Our target is a bacterial CTP pyrophosphohydrolase: MIFVALAILEQDGRFLMQLRDDIPTILYPGVWGLFGGHLEAGESPEIGLKRELKEEINYEAPSLRYFRSYNDDNLSRYLYHVPLTVELEKLVQTEGQDLALLPPDAIRQGEYYSQKINQTRPLGKIHRQILLDFIELEL

The binder is a nanobody, and it starts out as: QVQLVESGGGLVQAGGSLRLSCAASGIDLSYFRMAWYRQDPGKQRALVARIRIAGITAYDDSVKGRFTISRDNAKNTVHLQMNSLKPEDTAVYYCNALHIYNYEYYWGQGTQVTVSS

Predicted complex (target, then binder):
């Protein structure tokens, strides 16, 4: 069983997402997804998510609020709401092609334009559904 | 067929050094977070050092300043330089690879490190 923690990083009703690398050999290449990652042995979801956000985008999350868990056969996902309290220019992306704050209409439409690659790319299906659920239940 | 093969373990006197190597085949390490874990008898594997695809590293507190993890993506290898070795460092060391997008997870067979007092 693989355990991951993912962040619904939210600022004024918009959601920070990363554009995944476009590599033919990976699942969901070149799509928008949430930040976060794999939990280390003995690491709580809260500690692991704070670590991943610091490592992936240099963000010191001030708080985390558990939202839901989403599970597949071999993957368990802990979802947290995380306020984004800094401007995008202060973030340092170390993985992926781009990052952007997506408005709810982009989440509903299921795609968004990437400035860095000058292309429109879809949202990953699971991460899109998570955000749709969050919008319906919490906003 | 993915394989991770560790080498460079062995017997060393306290205060000495070892360099562990992990050679990967069947995968391209460029999209893998790489790590070294250790296992003591009867215990779960514990993280020793981790290196991300962008080169960001992290270490267990007990090895900080003594061990250095590094990667060479062109040679498809990861290393652990182990300096100022202590008897407490005695364990089986495992190379670990985690795909950052697919979450595919691979282990090596392990290499014994024994530090005599």
């Amino acid at each position: 069983m693989i355990f991951v923690a993912l962040a619904i990083l939210e600022q004024d009703g918009r959601f920070l997402m990363q554009l995944r690398d476009d590599i033919p050999t990976i699942l969901y290449p070149g799509v928008w997804g949430l930040f976060g990652g794999h939990l280390e042995a003995g690491e709580s979801p809260e500690i692991g998510l704070k670590r991943e956000l610091k490592e992936e985008i240099n963000y010191e999350a001030p708080s985390l609020r558990y939202f839901r868990s989403y599970n597949d056969d071999n993957l368990s996902r802990y979802l947290y709401h995380v306020p984004l309290t800094v401007e995008l220019e202060k973030l340092v992306q170390t993985e992926g092609q781009d990052l952007a704050l997506l408005p709810p209409d982009a989440i509903r439409q299921g795609e968004y334009y990437s400035q860095k690659i000058n292309q429109t790319r879809p949202l990953g299906k699971i991460h899109r559904q998570i955000l749709l659920d969050f919008i319906e239940l919490e906003l | 067929q993915v394989q991770l093969v560790e080498s460079g373990g062995g017997l060393v006197q306290a205060g000495g050094s070892l360099r562990l190597s992990c050679a990967a085949s069947g995968i391209d390490l460029s999209y893998f977070r790489m790590a070294w874990y250790r296992q003591d008898p009867g215990k779960q594997r514990a993280l020793v050092a981790r290196i991300r695809i962008a080169g960001i590293t992290a270490y267990d507190d007990s090895v900080k300043g003594r061990f250095t993890i590094s990667r060479d993506n062109a040679k498809n290898t990861v290393h652990l330089q182990m300096n100022s070795l202590k008897p407490e460092d005695t364990a089986v060391y495992y190379c670990n690879a985690l795909h950052i997008y697919n979450y595919e997870y691979y282990w090596g067979q392990g290499t014994q490190v024994t530090v005599s007092s």

The site is rich in acidic residues. The target's helices contribute E52, E55 and E56, along with the positively charged R51. Its loops supply D21, E40 and E95, as well as R20, I23 and I26, and its strands offer I2, V4, G37, H38 and L75.

All structures and outcomes here come from computation, and none from experiment. Numbering runs sequentially along each chain, with no antibody scheme. At each step we swap residues in the best design so far and compare the two. Swapped residues always belong to the binder, and the partners they touch belong to the target.

We begin with R50V in CDR2, where the arginine forms salt bridges with E40 and E55 and lies against R51. The predicted effect is strongly negative, and the binder can no longer be placed reliably. Valine is short and uncharged, so the lost salt bridges probably outweigh any relief from the like charge of R51.

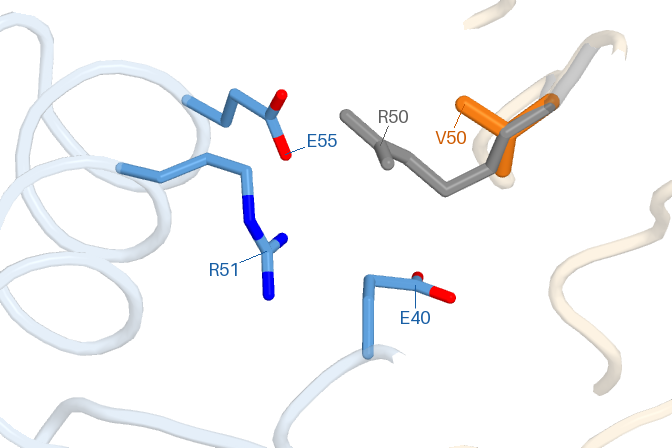
R50V is overlaid on the earlier pose near target E40, R51 and E55, with the old side chain gray, the new one orange and the target's residues blue. Throughout, dashed lines are the polar contacts of just the one model drawn; the description keeps to bonds found in a majority of the models.

H99N changes a CDR3 histidine that rests on the target's I26. Predicted affinity is lower, and the binding geometry becomes uncertain. Asparagine may offer isoleucine a poorer packing surface than the flat ring does.

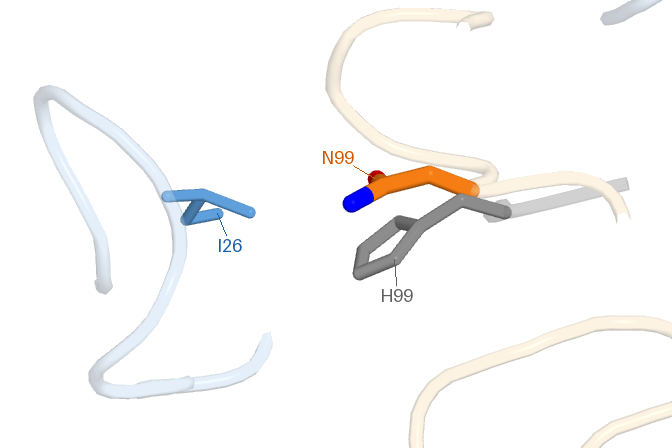
H99N is shown beside target I26.

Next comes R52L/Y101R/Y103G. In CDR2, R52 pairs with the target's E52, E55, E56 and E95. In CDR3, Y101 hydrogen-bonds to D21 and the R20 backbone while packing on I26, and Y103 covers I2, V4 and L75. Predicted affinity falls sharply, with no dependable model of the complex. Charge pairing and aromatic packing are stripped away together, so we cannot apportion the blame.

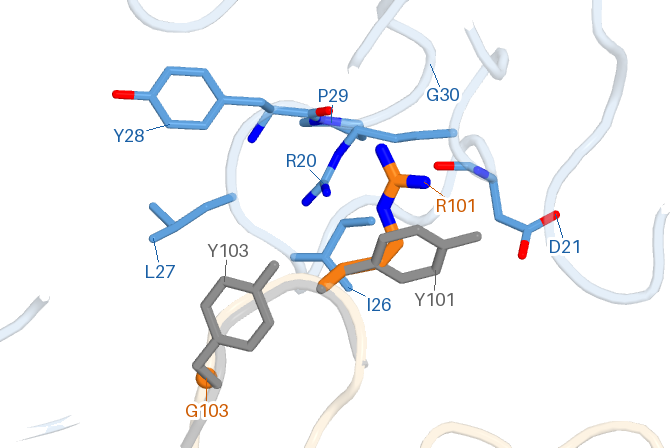
Y101R and Y103G are overlaid on the earlier pose, with target R20, D21 and I26 to G30.

R52K/L98F/Y101H/Y103F revisits those positions and adds CDR3's L98, which lies on the target's H38. Here too the predicted effect is strongly negative and the pose unresolved. Keeping a positive charge and aromatic rings is not enough in this combination, perhaps because their exact shapes matter or because phenylalanine crowds H38.

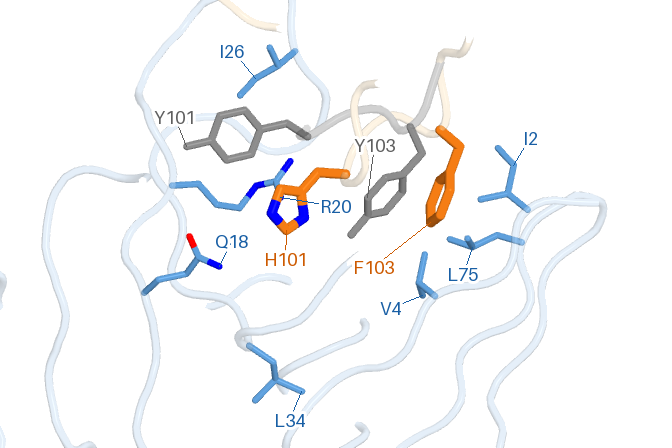
Y101H and Y103F are overlaid on the earlier pose, near target I2, V4, R20, I26 and L75.

With L98V, we change only the leucine against H38. Predicted affinity is much higher, and we carry the swap forward. Valine still packs on H38, while the binder's framework Y37 gains a hydrogen bond to the A41 backbone and Y103 reaches G37, although N102 loosens from I26. The shorter side chain may let its neighbors settle closer to the target.

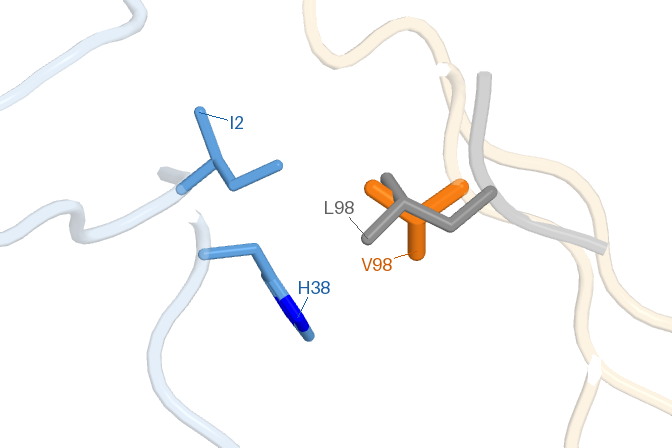
L98V is shown with target I2 and H38.

R33K, in CDR1, replaces an arginine that forms a salt bridge with E40. The predicted effect is large and negative. Lysine pairs with the target's E52 instead and comes near the like charge of R51. The binder's Y37 loses its hydrogen bonds to E40 and A41, and Y31 leaves D21. N102 regains contacts around I26, but these apparently cannot make up for the disruption around E40.

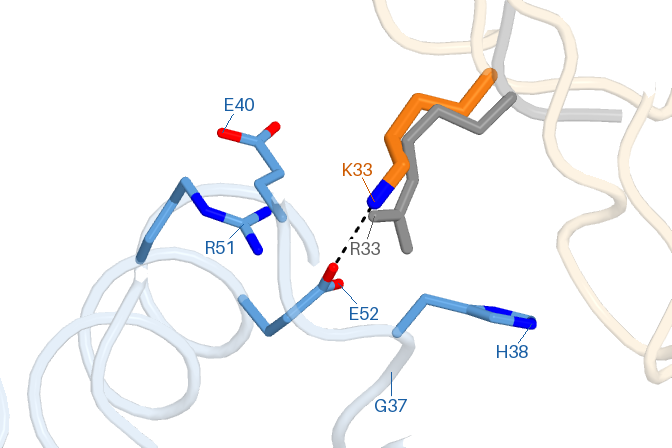
R33K is shown among target G37, H38, E40, R51 and E52.

Now consider R52K/I100V/Y101F/N102L. R52 sits among the glutamates and Y101 bonds to D21 and the G96 backbone, whereas I100 only grazes E95 and N102 brushes R20 and I26. Predicted affinity is far lower, and no convincing pose emerges. Phenylalanine lacks the tyrosine hydroxyl and lysine cannot spread its hydrogen bonds as arginine does, either of which could contribute.

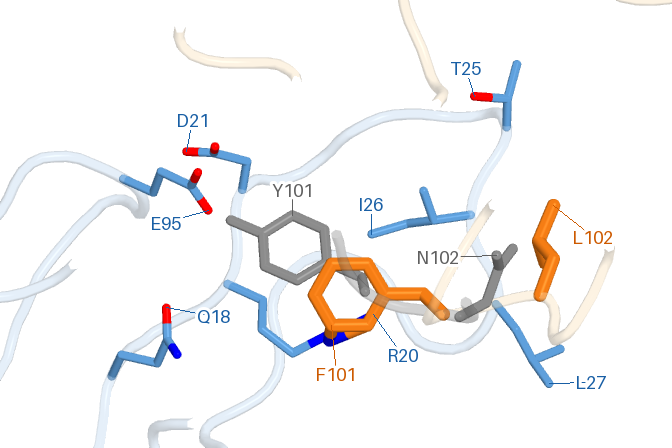
Y101F and N102L are shown near target R20, D21, T25, I26 and L27.

In Y31H/R33K/A58G/Y105E, the outgoing Y31 packs on D21 and I23, R33 pairs with E40, A58 skims E55, and Y105 rests on I2. The predicted effect is positive, making this the best design so far. H31 retains I23, G58 has no stable partner, and E105 just reaches H38. The binder's R50 gains packing on E40, though Y37 loses its hydrogen bonds.

Notice that K33 keeps the E40 salt bridge this time. The swap that was costly alone thus seems to depend on its surroundings, and we cannot credit any one member of the group.

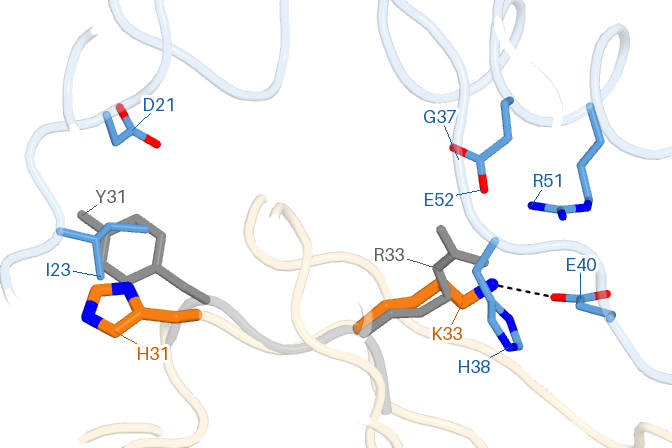
R33K and Y31H are shown with target D21, I23, H38, E40, R51 and E52.

R52Q tests the arginine that bridges the target's E52, E55, E56 and E95 on its own. Predicted affinity drops steeply, and the model cannot settle on a pose. Glutamine can hydrogen-bond but is shorter and neutral, which suggests that this acidic cluster needs arginine's charge, its reach, or both.

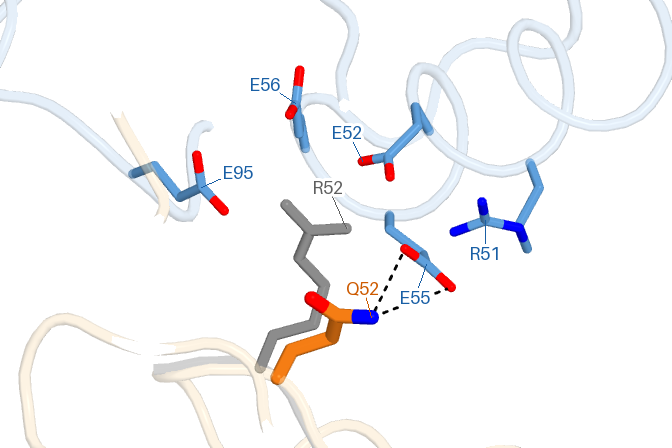
R52Q is shown with target R51, E52, E55, E56 and E95.

Y103D replaces the ring that now lies across I2, V4 and G37. We get a strongly negative predicted effect. Aspartate makes only glancing contact with I2 and L75, and new contacts elsewhere, K33 with E52 and I100 with I23, do not compensate. A small charged group is probably a poor cover for this nonpolar patch.

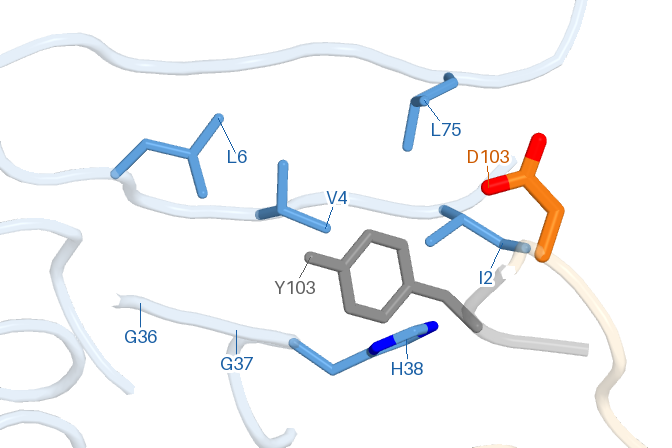
Y103D is shown against target I2, V4, L6, G37, H38 and L75.

V98I/Y101N/Y103F stays within CDR3, where V98 meets H38, Y101 lies along R20, D21, I23 and I26, and Y103 covers the strand patch. The result is much lower predicted affinity and no trustworthy pose. Losing the ring at 101 is a plausible cause, though extra bulk at 98 or the missing hydroxyl at 103 may also count.

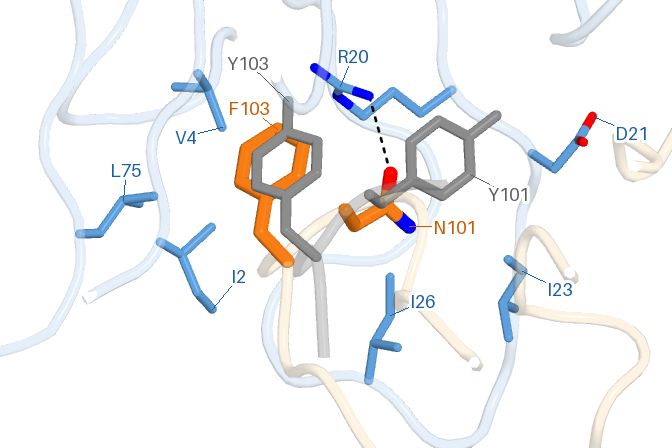
Y101N and Y103F are shown near target I2, V4, R20, D21, I23, I26 and L75.

The next step, I56L/Y101F/Y103N, changes the same tyrosines and a CDR2 isoleucine that touches E55 and T94. Its predicted effect is heavily negative, leaving the binder's placement unclear. Position 101 keeps its ring but loses its hydroxyl, while 103 becomes small and polar, so both CDR3 patches may suffer.

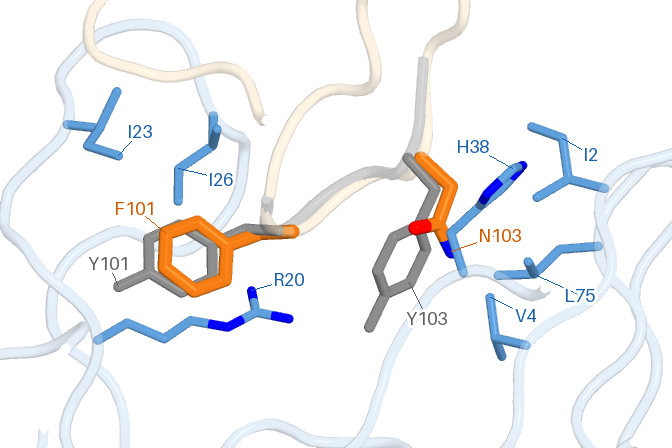
Y101F and Y103N are overlaid on the earlier pose, with target I2, V4, R20, I23, I26 and L75.

R52K/I53L/A54Y/Y101F combines the glutamate-binding arginine, its neighbors I53 on E95 and A54 on T94, and the tyrosine bonded to D21. Predicted affinity is far lower, again without a reliable structure. Every variant containing R52K has fared this way, but each also changes Y101, so lysine's own effect remains unknown.

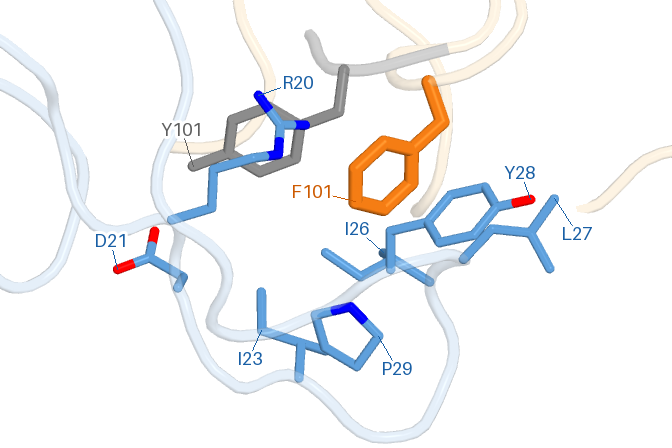
Y101F is shown beside target R20, D21, I23 and I26 to P29.

Now we take L29F/S30N/I53S. The CDR1 residues L29 and S30 have no lasting contact with the target, while I53 packs on E95. Predicted affinity is higher, and these swaps join the best design so far. None of the new side chains holds a steady contact, yet the binder's H31 now packs on and hydrogen-bonds to D21, and I100 packs on E95. The benefit may be indirect, through a shift in how the loops sit.

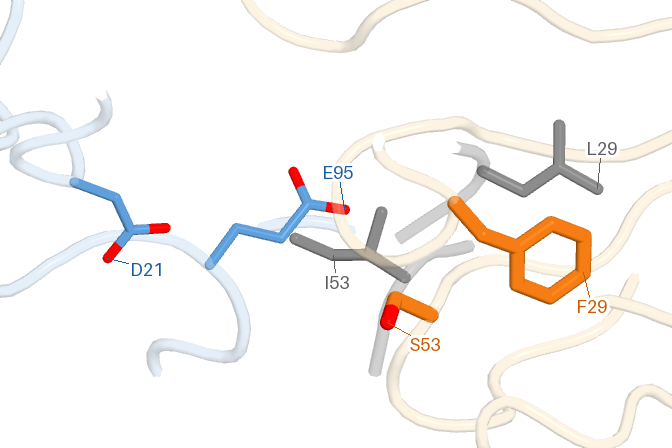
I53S and L29F are shown with target D21 and E95.

In D28L/R50N/Y101A, D28 of CDR1 lightly touches I23 and T25, R50 bridges E40 and E55, and Y101 holds the D21 loop. The predicted effect is strongly negative, with no well-defined complex. That fits the earlier loss of charge at 50, although removing the ring at 101 could matter as much.

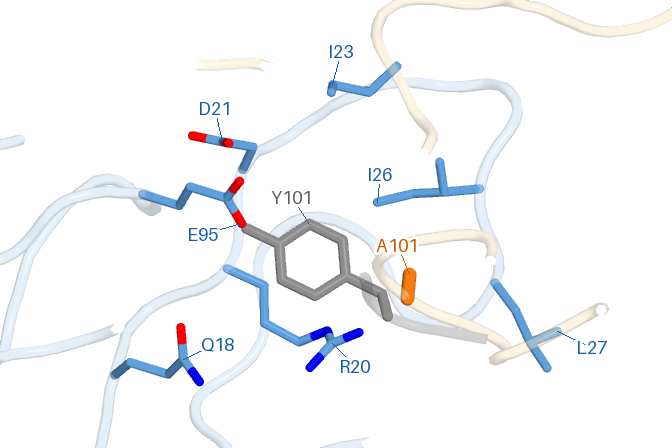
Y101A is shown among target R20, D21, I23, I26 and E95.

R50Q/A54R/Y101H alters that same arginine and tyrosine, plus an alanine now at the fringe of T94. Predicted affinity comes out much lower, and the pose is in doubt. Evidently a new positive charge at 54 does not rescue this combination, possibly because it cannot take over the pairing with E40 and E55.

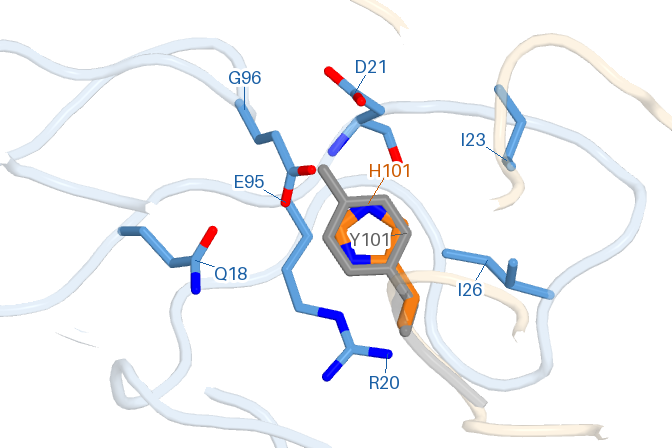
Y101H is shown near target R20, D21, I23, I26, E95 and G96.

H31Y/K33R/A54G restores the starting residues at 31 and 33 and trims the alanine near T94. Going in, H31 hydrogen-bonds to D21 and K33 pairs with E40. The predicted effect is negative. Y31 packs on D21 and I23 without that hydrogen bond, R33 keeps E40, and G54 has no steady partner. The binder's Y37, Y101 and N102 gain hydrogen bonds, but R50 loses E40 and Y101 loses I23. Those losses may be the more important, though the swaps cannot be separated.

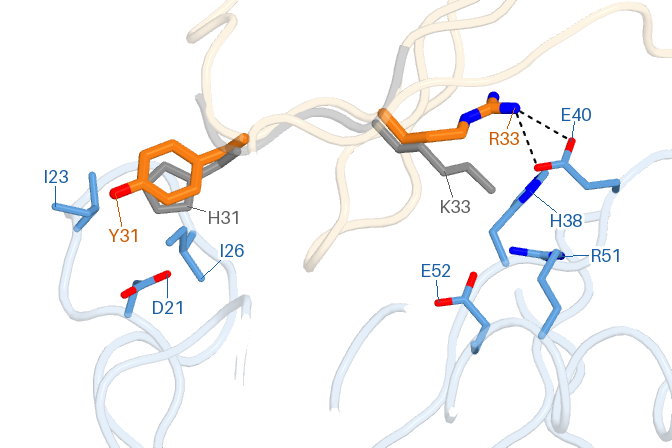
H31Y and K33R are shown with target D21, I23, H38, E40, R51 and E52.

The best design overall therefore carries L29F/S30N/Y31H/R33K/I53S/A58G/L98V/Y105E. Its predicted affinity is much higher than at the start, and its interface is modelled with confidence: QVQLVESGGGLVQAGGSLRLSCAASGIDFNHFKMAWYRQDPGKQRALVARIRSAGITGYDDSVKGRFTISRDNAKNTVHLQMNSLKPEDTAVYYCNAVHIYNYEEYWGQGTQVTVSS

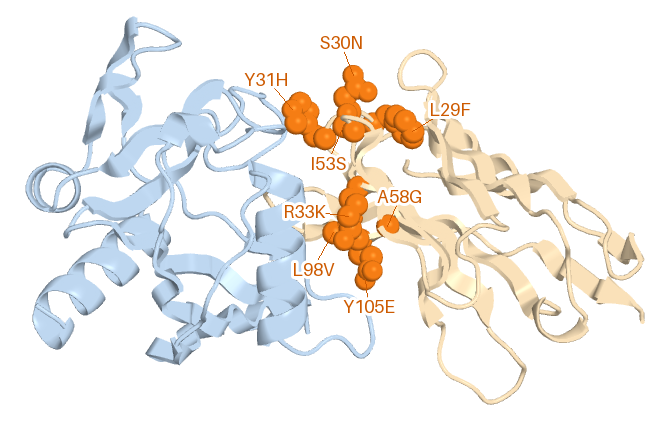
The whole final complex is shown with the target pale blue, the binder pale orange and the side chains that differ from the start as orange spheres.

So what does this target want from a binder? The predictions favor long, positive side chains facing its glutamates: R50 for E40 and E55, and R52 for E52, E55, E56 and E95. In CDR3 they favor a compact valine at 98 against H38, histidine over asparagine at 99, and tyrosine at 103 over the surface around V4 and G37. They also support keeping Y101, which combines packing with hydrogen bonds at the D21 loop, though it is never swapped alone. H31 toward D21 and K33 toward E40 are favored in the company of the other retained swaps.

The changes they disfavor are neutral replacements for R50 or R52, a small acidic residue at 103, lysine at 33 without its accompanying swaps, and altering several of the main contact residues at once, even with similar side chains.